The target is a DUF1413 domain-containing protein from Bacillota, and the sequence here may represent just one domain. The site combines a lysine-rich helical surface with polar strands and the loop between them.

Target sequence: MIITSETSLSDLFEIAIKATKDLSPNEEFIVKDLFRGFEWNRIPKGNRTKLGSQFFTYVNSNKCENIIALGKTAQNQQRYKSTI

The starting design is a helical minibinder of 77 residues: GLSKKELIDKLHEIFEKYDDEKESVVVKLIEEAFGIKLSKKALKIIEDYLDNMDGRVTKEDIEKFIDRVLKANAEDQ

Modelled complex:
Amino acid sequence: MIITSETSLSDLFEIAIKATKDLSPNEEFIVKDLFRGFEWNRIPKGNRTKLGSQFFTYVNSNKCENIIALGKTAQNQQRYKSTI
Amino acid sequence: GLSKKELIDKLHEIFEKYDDEKESVVVKLIEEAFGIKLSKKALKIIEDYLDNMDGRVTKEDIEKFIDRVLKANAEDQ
């Protein structure tokens, strides 16, 4: 799928979830890291924050057993770690 | 002007709206609340924060952000 400024939040979320399957054990990341740099730059800032909020909720849900939330960066980006 | 607490409350409401064009509003609110004109260094901190934030922002996060902006502005005087 080609990401544009009009790509839906649900599609962006699914892309993010699929990208986490390629993480190595103990790898740390922020949601931005789950996209190529040029893809991330296409996402409107409002959707970046909505995506990040949705991803945080997912990580803290019963459906996510392989990712933990860490602290935040100085720019208020939520950090995560793959546990597997 | 606005108190620091009132500023935090207003910024929290703005960040909850999830719209794309917040920078000019955030800059204006901070300048009005403190009666100051922000330096280039302080404005860059605001720009970087708004460009990179990736989720909900708590009132505690906003307080830390304001403190960083004010510190950078004072250092640039």
């Amino acid at each position: 799928m080609i990401i544009t400024s009009e790509t839906s939040l649900s599609d962006l979320f699914e892309i993010a979830i699929k990208a986490t399957k390629d993480l190595s054990p103990n790898e740390e990341f922020i949601v931005k890291d789950l996209f190529r740099g040029f893809e991330w730059n296409r996402i409107p800032k409002g959707n970046r924050t909505k995506l990040g909020s949705q991803f945080f909720t997912y990580v803290n849900s019963n459906k996510c057993e392989n990712i933990i939330a860490l602290g935040k960066t100085a720019q208020n980006q939520q950090r995560y770690k793959s546990t597997i | 002007g606005l108190s620091k607490k009132e500023l935090i409350d207003k910024l929290h409401e703005i960040f909850e709206k999830y719209d794309d064009e917040k920078e000019s509003v955030v800059v204006k609110l901070i300048e009005e609340a403190f009666g100051i004109k922000l330096s280039k260094k302080a404005l860059k901190i605001i720009e970087d924060y708004l460009d990179n934030m990736d989720g909900r922002v708590t009132k505690e996060d906003i307080e830390k952000f304001i403190d960083r902006v004010l510190k950078a502005n004072a250092e640039d005087q």

All structures and binding effects below are computed, and experiments would be needed to confirm them. Each trial changes the running best, and residues belong to the binder unless marked as the target's.

## Trial 1: Position 20

Serine in place of Asp20 leaves predicted binding essentially unchanged. Either loop residue only grazes target Lys45, which suggests the negative charge contributes little here. The starting design remains the running best.

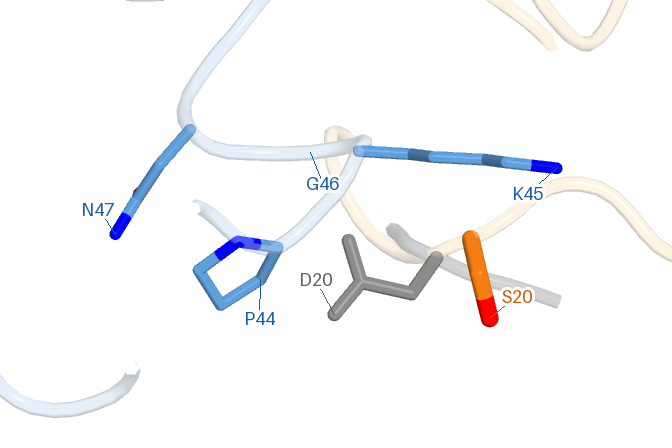
Serine (orange, new) in place of Asp20 (gray, old), with target Lys45 and Gly46 in blue. Only one of the repeated predictions is pictured each time, with dashes for its possible hydrogen bonds; the text counts only contacts that most of the models share.

## Trial 2: Positions 50, 51, 57 and 61

With glutamine in place of Leu50, glycine in place of Asp51, leucine in place of Val57 and proline in place of Asp61, the modelled interface deteriorates sharply. No reliable bound arrangement emerges. Asp51 and Asp61 normally form salt bridges with target Lys45 and Lys72, respectively. Their replacements lack the charge and may also destabilize helices 3 and 4.

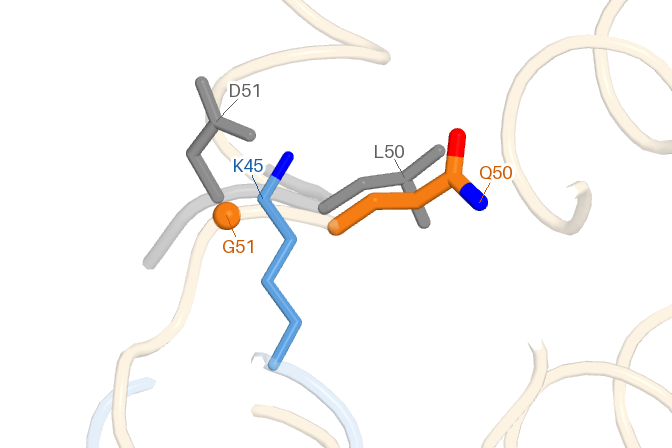
Glutamine in place of Leu50 and glycine in place of Asp51, overlaid on the earlier pose beside target Lys45.

## Trial 3: Positions 18, 21, 52 and 57

Phenylalanine in place of Tyr18, valine in place of Glu21, glutamate in place of Asn52 and proline in place of Val57 give higher predicted affinity. On helix 3, Glu52 keeps the packing against target Gln75 and Gln77, adding a salt bridge to target Lys32 and a hydrogen bond to target Gln77. Asp19 gains a salt bridge to target Lys50, although Arg56 loses two backbone hydrogen bonds. Glu52 plausibly helps, but its effect is not isolated. All four changes carry forward.

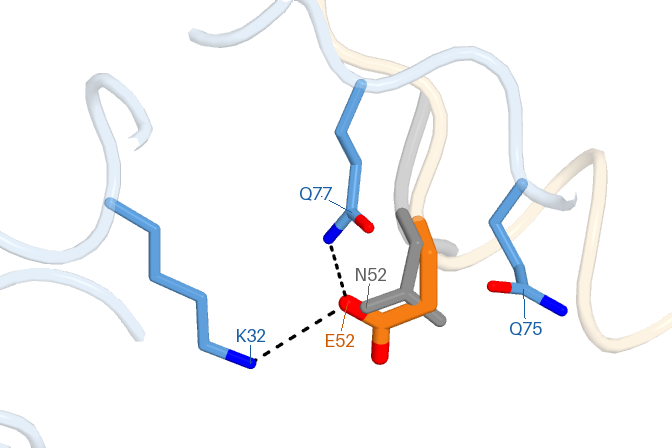
Glutamate in place of Asn52, with target Lys32, Gln75 and Gln77.

## Trial 4: Position 19

Lysine in place of Asp19 is predicted to diminish binding. In this loop, aspartate rests against target Gly46 and pairs with target Lys50, whereas lysine hardly reaches either. An attraction has probably become a repulsion.

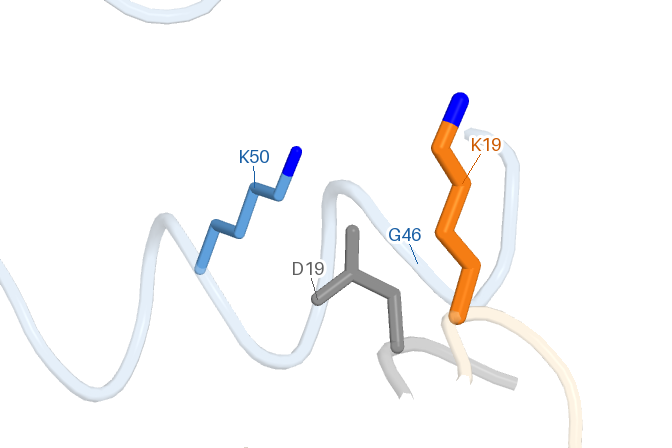
Lysine in place of Asp19, with target Gly46 and Lys50.

## Trial 5: Position 57

Aspartate in place of Pro57 makes a much poorer predicted binder, with no dependable placement on the target. Proline only brushes target Asn76, so direct contacts do not explain the drop. This loop position may need a nonpolar side chain to hold its shape.

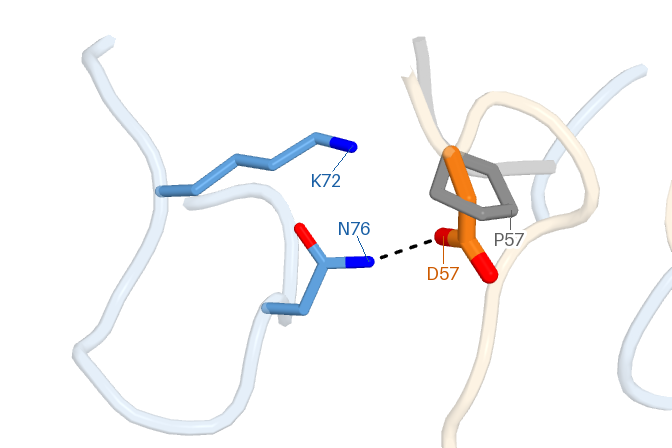
Aspartate in place of Pro57, with target Lys72 and Asn76.

## Trial 6: Positions 19 and 50

With proline in place of Asp19 and lysine in place of Leu50, predicted binding is far weaker. Pro19 lies against target Gly46 and Thr49 but cannot form the salt bridge to target Lys50. Leu50 has little target contact to lose, so lysine there might instead disturb the binder's own packing.

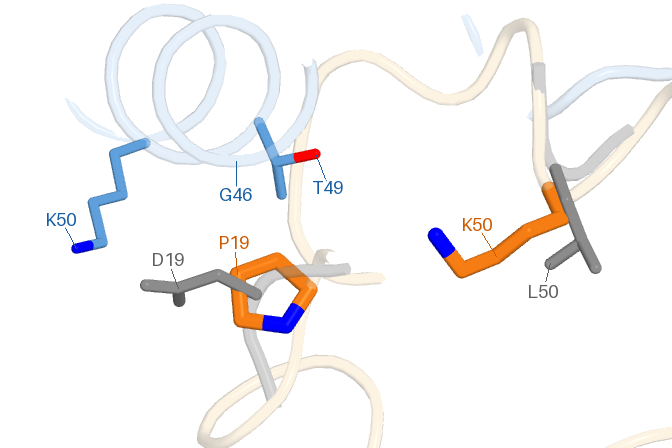
Proline in place of Asp19 and lysine in place of Leu50, with target Gly46, Thr49 and Lys50.

## Trial 7: Positions 19, 48, 49 and 51

Glutamate in place of Asp19, asparagine in place of Asp48, isoleucine in place of Tyr49 and proline in place of Asp51 give much lower predicted affinity. The new contacts are too uncertain to read. Proline may distort helix 3, where Tyr49 otherwise leans on target Gln75 and Asn76, but any of the four could contribute.

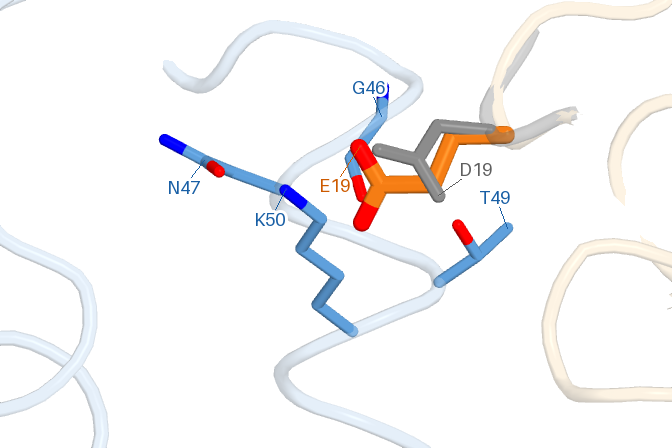
Glutamate in place of Asp19, overlaid on the earlier pose beside target Gly46 and Lys50.

## Trial 8: Positions 49 and 57

With asparagine in place of Tyr49 and valine in place of Pro57, the modelled interface improves. Where tyrosine simply packs, Asn49 hydrogen-bonds to target Asn76 and the backbone of target Ala74 while still touching target Gln75. A small amide seems well suited to this polar turn. Val57 restores the starting residue, and Arg56 regains its backbone hydrogen bonds to target Ser53 and Lys72. Either change could be responsible, and both are kept.

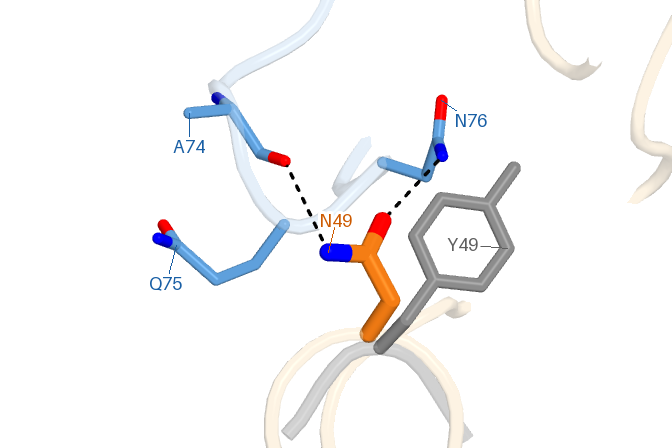
Asparagine in place of Tyr49, with target Ala74, Gln75 and Asn76.

## Trial 9: Positions 25, 49, 52 and 56

Threonine in place of Val25, tyrosine in place of Asn49, asparagine in place of Glu52 and proline in place of Arg56 yield a poorer predicted binder. The hydrogen bonds of Asn49 disappear, as does the salt bridge to target Lys32. Pro56 settles against target Ser53 and Phe56, apparently without making up the loss. Position 25 has no consistent target contact either way.

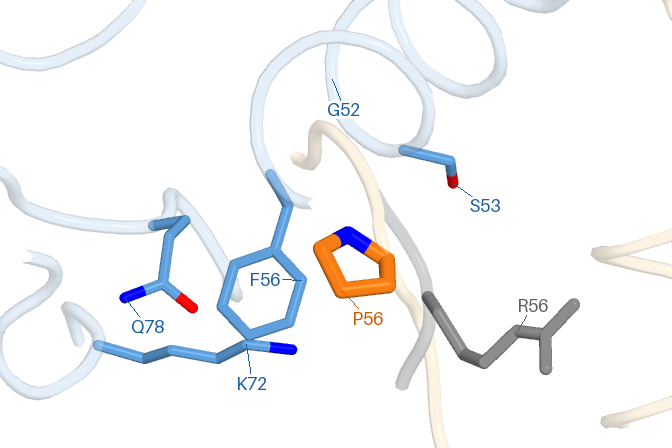
Proline in place of Arg56, with target Ser53, Phe56 and Lys72.

## Trial 10: Positions 52 and 53

Glutamine in place of Glu52 and asparagine in place of Met53 are predicted to diminish binding greatly, leaving the binder's placement unresolved. Glutamine has glutamate's reach but no charge to offer target Lys32. Removing Met53 may also unsettle a loop that packs against target Asn76 and bonds backbone to backbone with target Gln75.

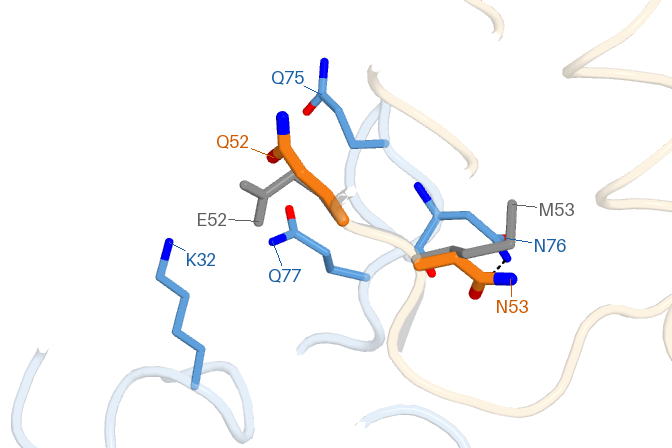
Glutamine in place of Glu52 and asparagine in place of Met53, with target Lys32 and Gln75 to Gln77.

## Trial 11: Positions 19, 52, 61 and 68

With glutamate in place of Asp19, glycine in place of Glu52, valine in place of Asp61 and phenylalanine in place of Arg68, predicted affinity is far lower. No convincing complex appears. The changes remove the acidic partners of target Lys32 and Lys72, plus the arginine that hydrogen-bonds to the backbone of target Ala74, and these losses probably add up.

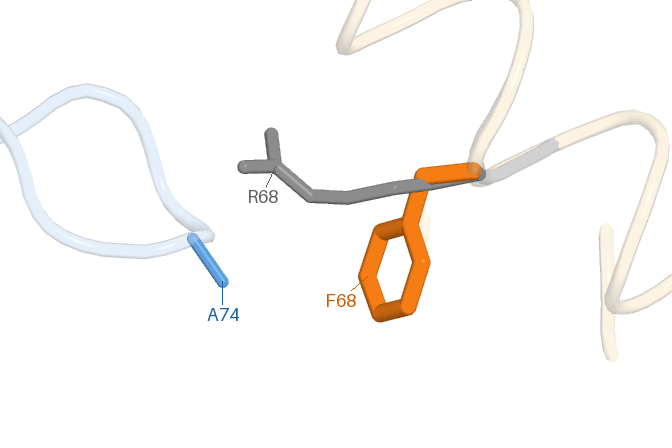
Phenylalanine in place of Arg68, overlaid on the earlier pose beside target Ala74.

## Trial 12: Positions 52, 56, 65 and 68

Lysine in place of Glu52, lysine in place of Arg56, leucine in place of Phe65 and valine in place of Arg68 make predicted binding much weaker. The bound geometry is uncertain, but Lys52 would likely repel target Lys32, and valine cannot reproduce arginine's hydrogen bond to target Ala74.

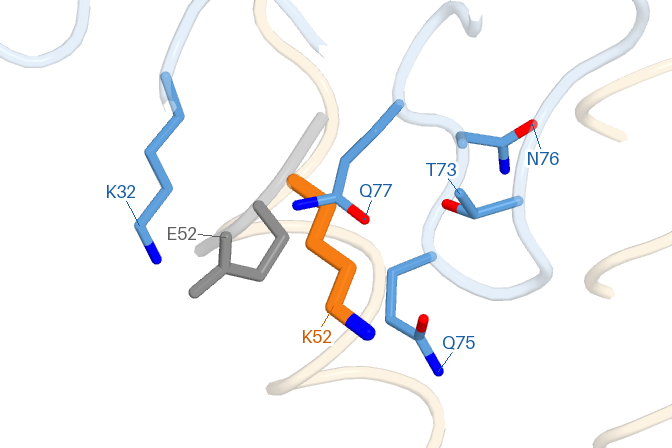
Lysine in place of Glu52, overlaid on the earlier pose beside target Lys32, Gln75 and Gln77.

## Trial 13: Positions 19 and 52

With glycine in place of Asp19 and aspartate in place of Glu52, the modelled interface deteriorates markedly. Gly19 gives up the salt bridge to target Lys50. Asp52 still meets target Gln75 and Gln77 but loses glutamate's salt bridge and hydrogen bond, presumably because it is one carbon shorter.

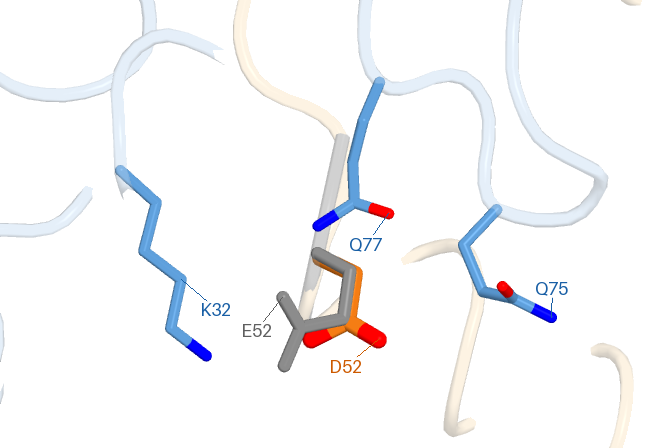
Aspartate in place of Glu52, with target Lys32, Gln75 and Gln77.

## Trial 14: Position 19

Tryptophan in place of Asp19 is predicted to boost binding. The salt bridge gives way to packing across target Gly46, Thr49, Lys50 and Ser53, with a backbone hydrogen bond to target Thr49. Glycine and serine leave room on this helix face, and covering it with a broad ring appears to be worth more than the charge pair. Trp19 joins the running best.

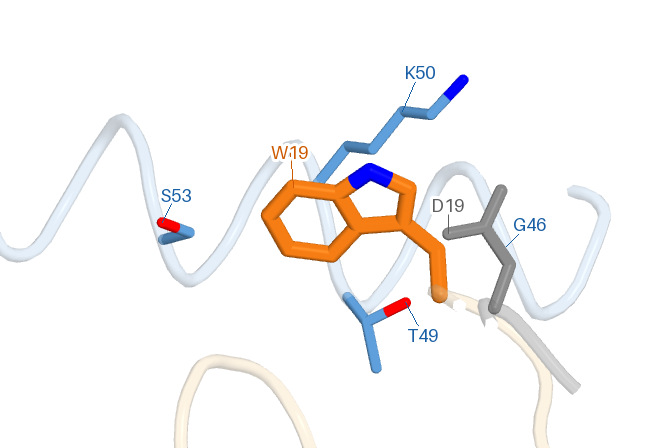
Tryptophan in place of Asp19, with target Gly46, Thr49, Lys50 and Ser53.

## Trial 15: Position 54

Asparagine in place of Asp54 gives far lower predicted affinity and no trustworthy bound structure. From its loop, Asp54 nestles against target Gln77 and hydrogen-bonds to the backbone of target Gln78. Asparagine is nearly the same size, so the charged carboxylate is probably what matters.

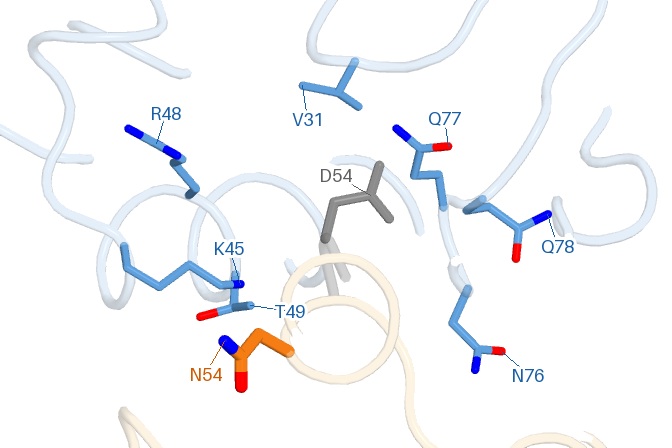
Asparagine in place of Asp54, overlaid on the earlier pose beside target Arg48, Gln77 and Gln78.

## Trial 16: Position 51

Phenylalanine in place of Asp51 produces a much poorer predicted binder whose position on the target is unclear. Asp51 only skims target Lys45 and Arg48 in the running best, so contacts alone do not account for this. A bulky, uncharged ring may suit that positive patch badly.

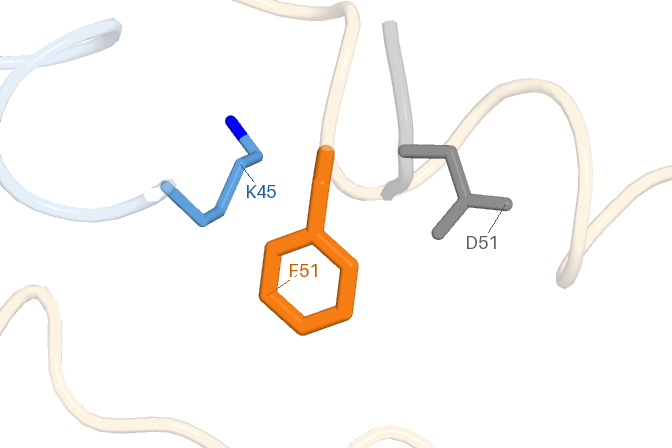
Phenylalanine in place of Asp51, overlaid on the earlier pose beside target Lys45.

## Trial 17: Positions 19 and 57

With leucine in place of Trp19 and threonine in place of Val57, predicted binding is much weaker. Leucine covers target Gly46 and Lys50 but misses target Thr49 and Ser53, while threonine loses valine's packing against target Asn76. Asp51 regains its salt bridge to target Lys45, apparently too little to compensate.

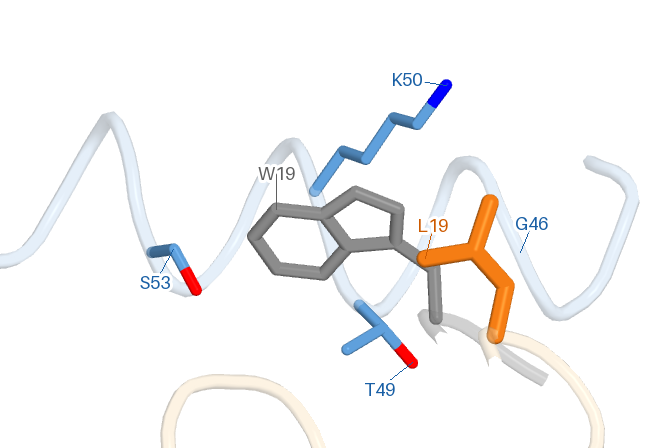
Leucine in place of Trp19, with target Gly46, Thr49, Lys50 and Ser53.

## What the predictions favor

The overall best comes from trial 14 and is a far better predicted binder than the start. It carries Phe18, Trp19, Val21, Asn49 and Glu52.

Its sequence: GLSKKELIDKLHEIFEKFWDVKESVVVKLIEEAFGIKLSKKALKIIEDNLDEMDGRVTKEDIEKFIDRVLKANAEDQ

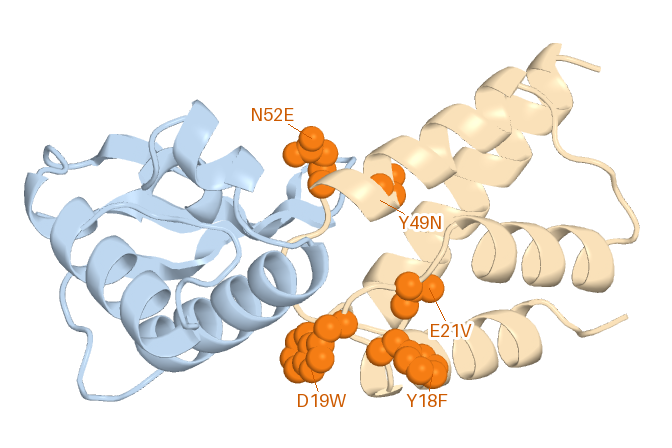
The whole complex, with the target pale blue, the binder pale orange and side chains that differ from the start as orange spheres.

The predictions favor a broad aromatic ring at position 19 against the target helix, a small amide at 49 for the target's polar turn, and glutamate at 52, with both the charge and the reach for target Lys32. Aspartate is preferred at 51 and 54. The best model also keeps nonpolar Met53 and Val57 against target Asn76, Asp61 paired with target Lys72, and Arg68 bonded to target Ala74. Single changes support the preferences at 19, 51, 54 and 57, while the others rest on contacts and combined changes.

The same predictions argue against lysine facing the target's lysines, neutralizing or shortening the acids at the center of the interface, polar residues at 57, and probably proline or glycine within the contacting helices.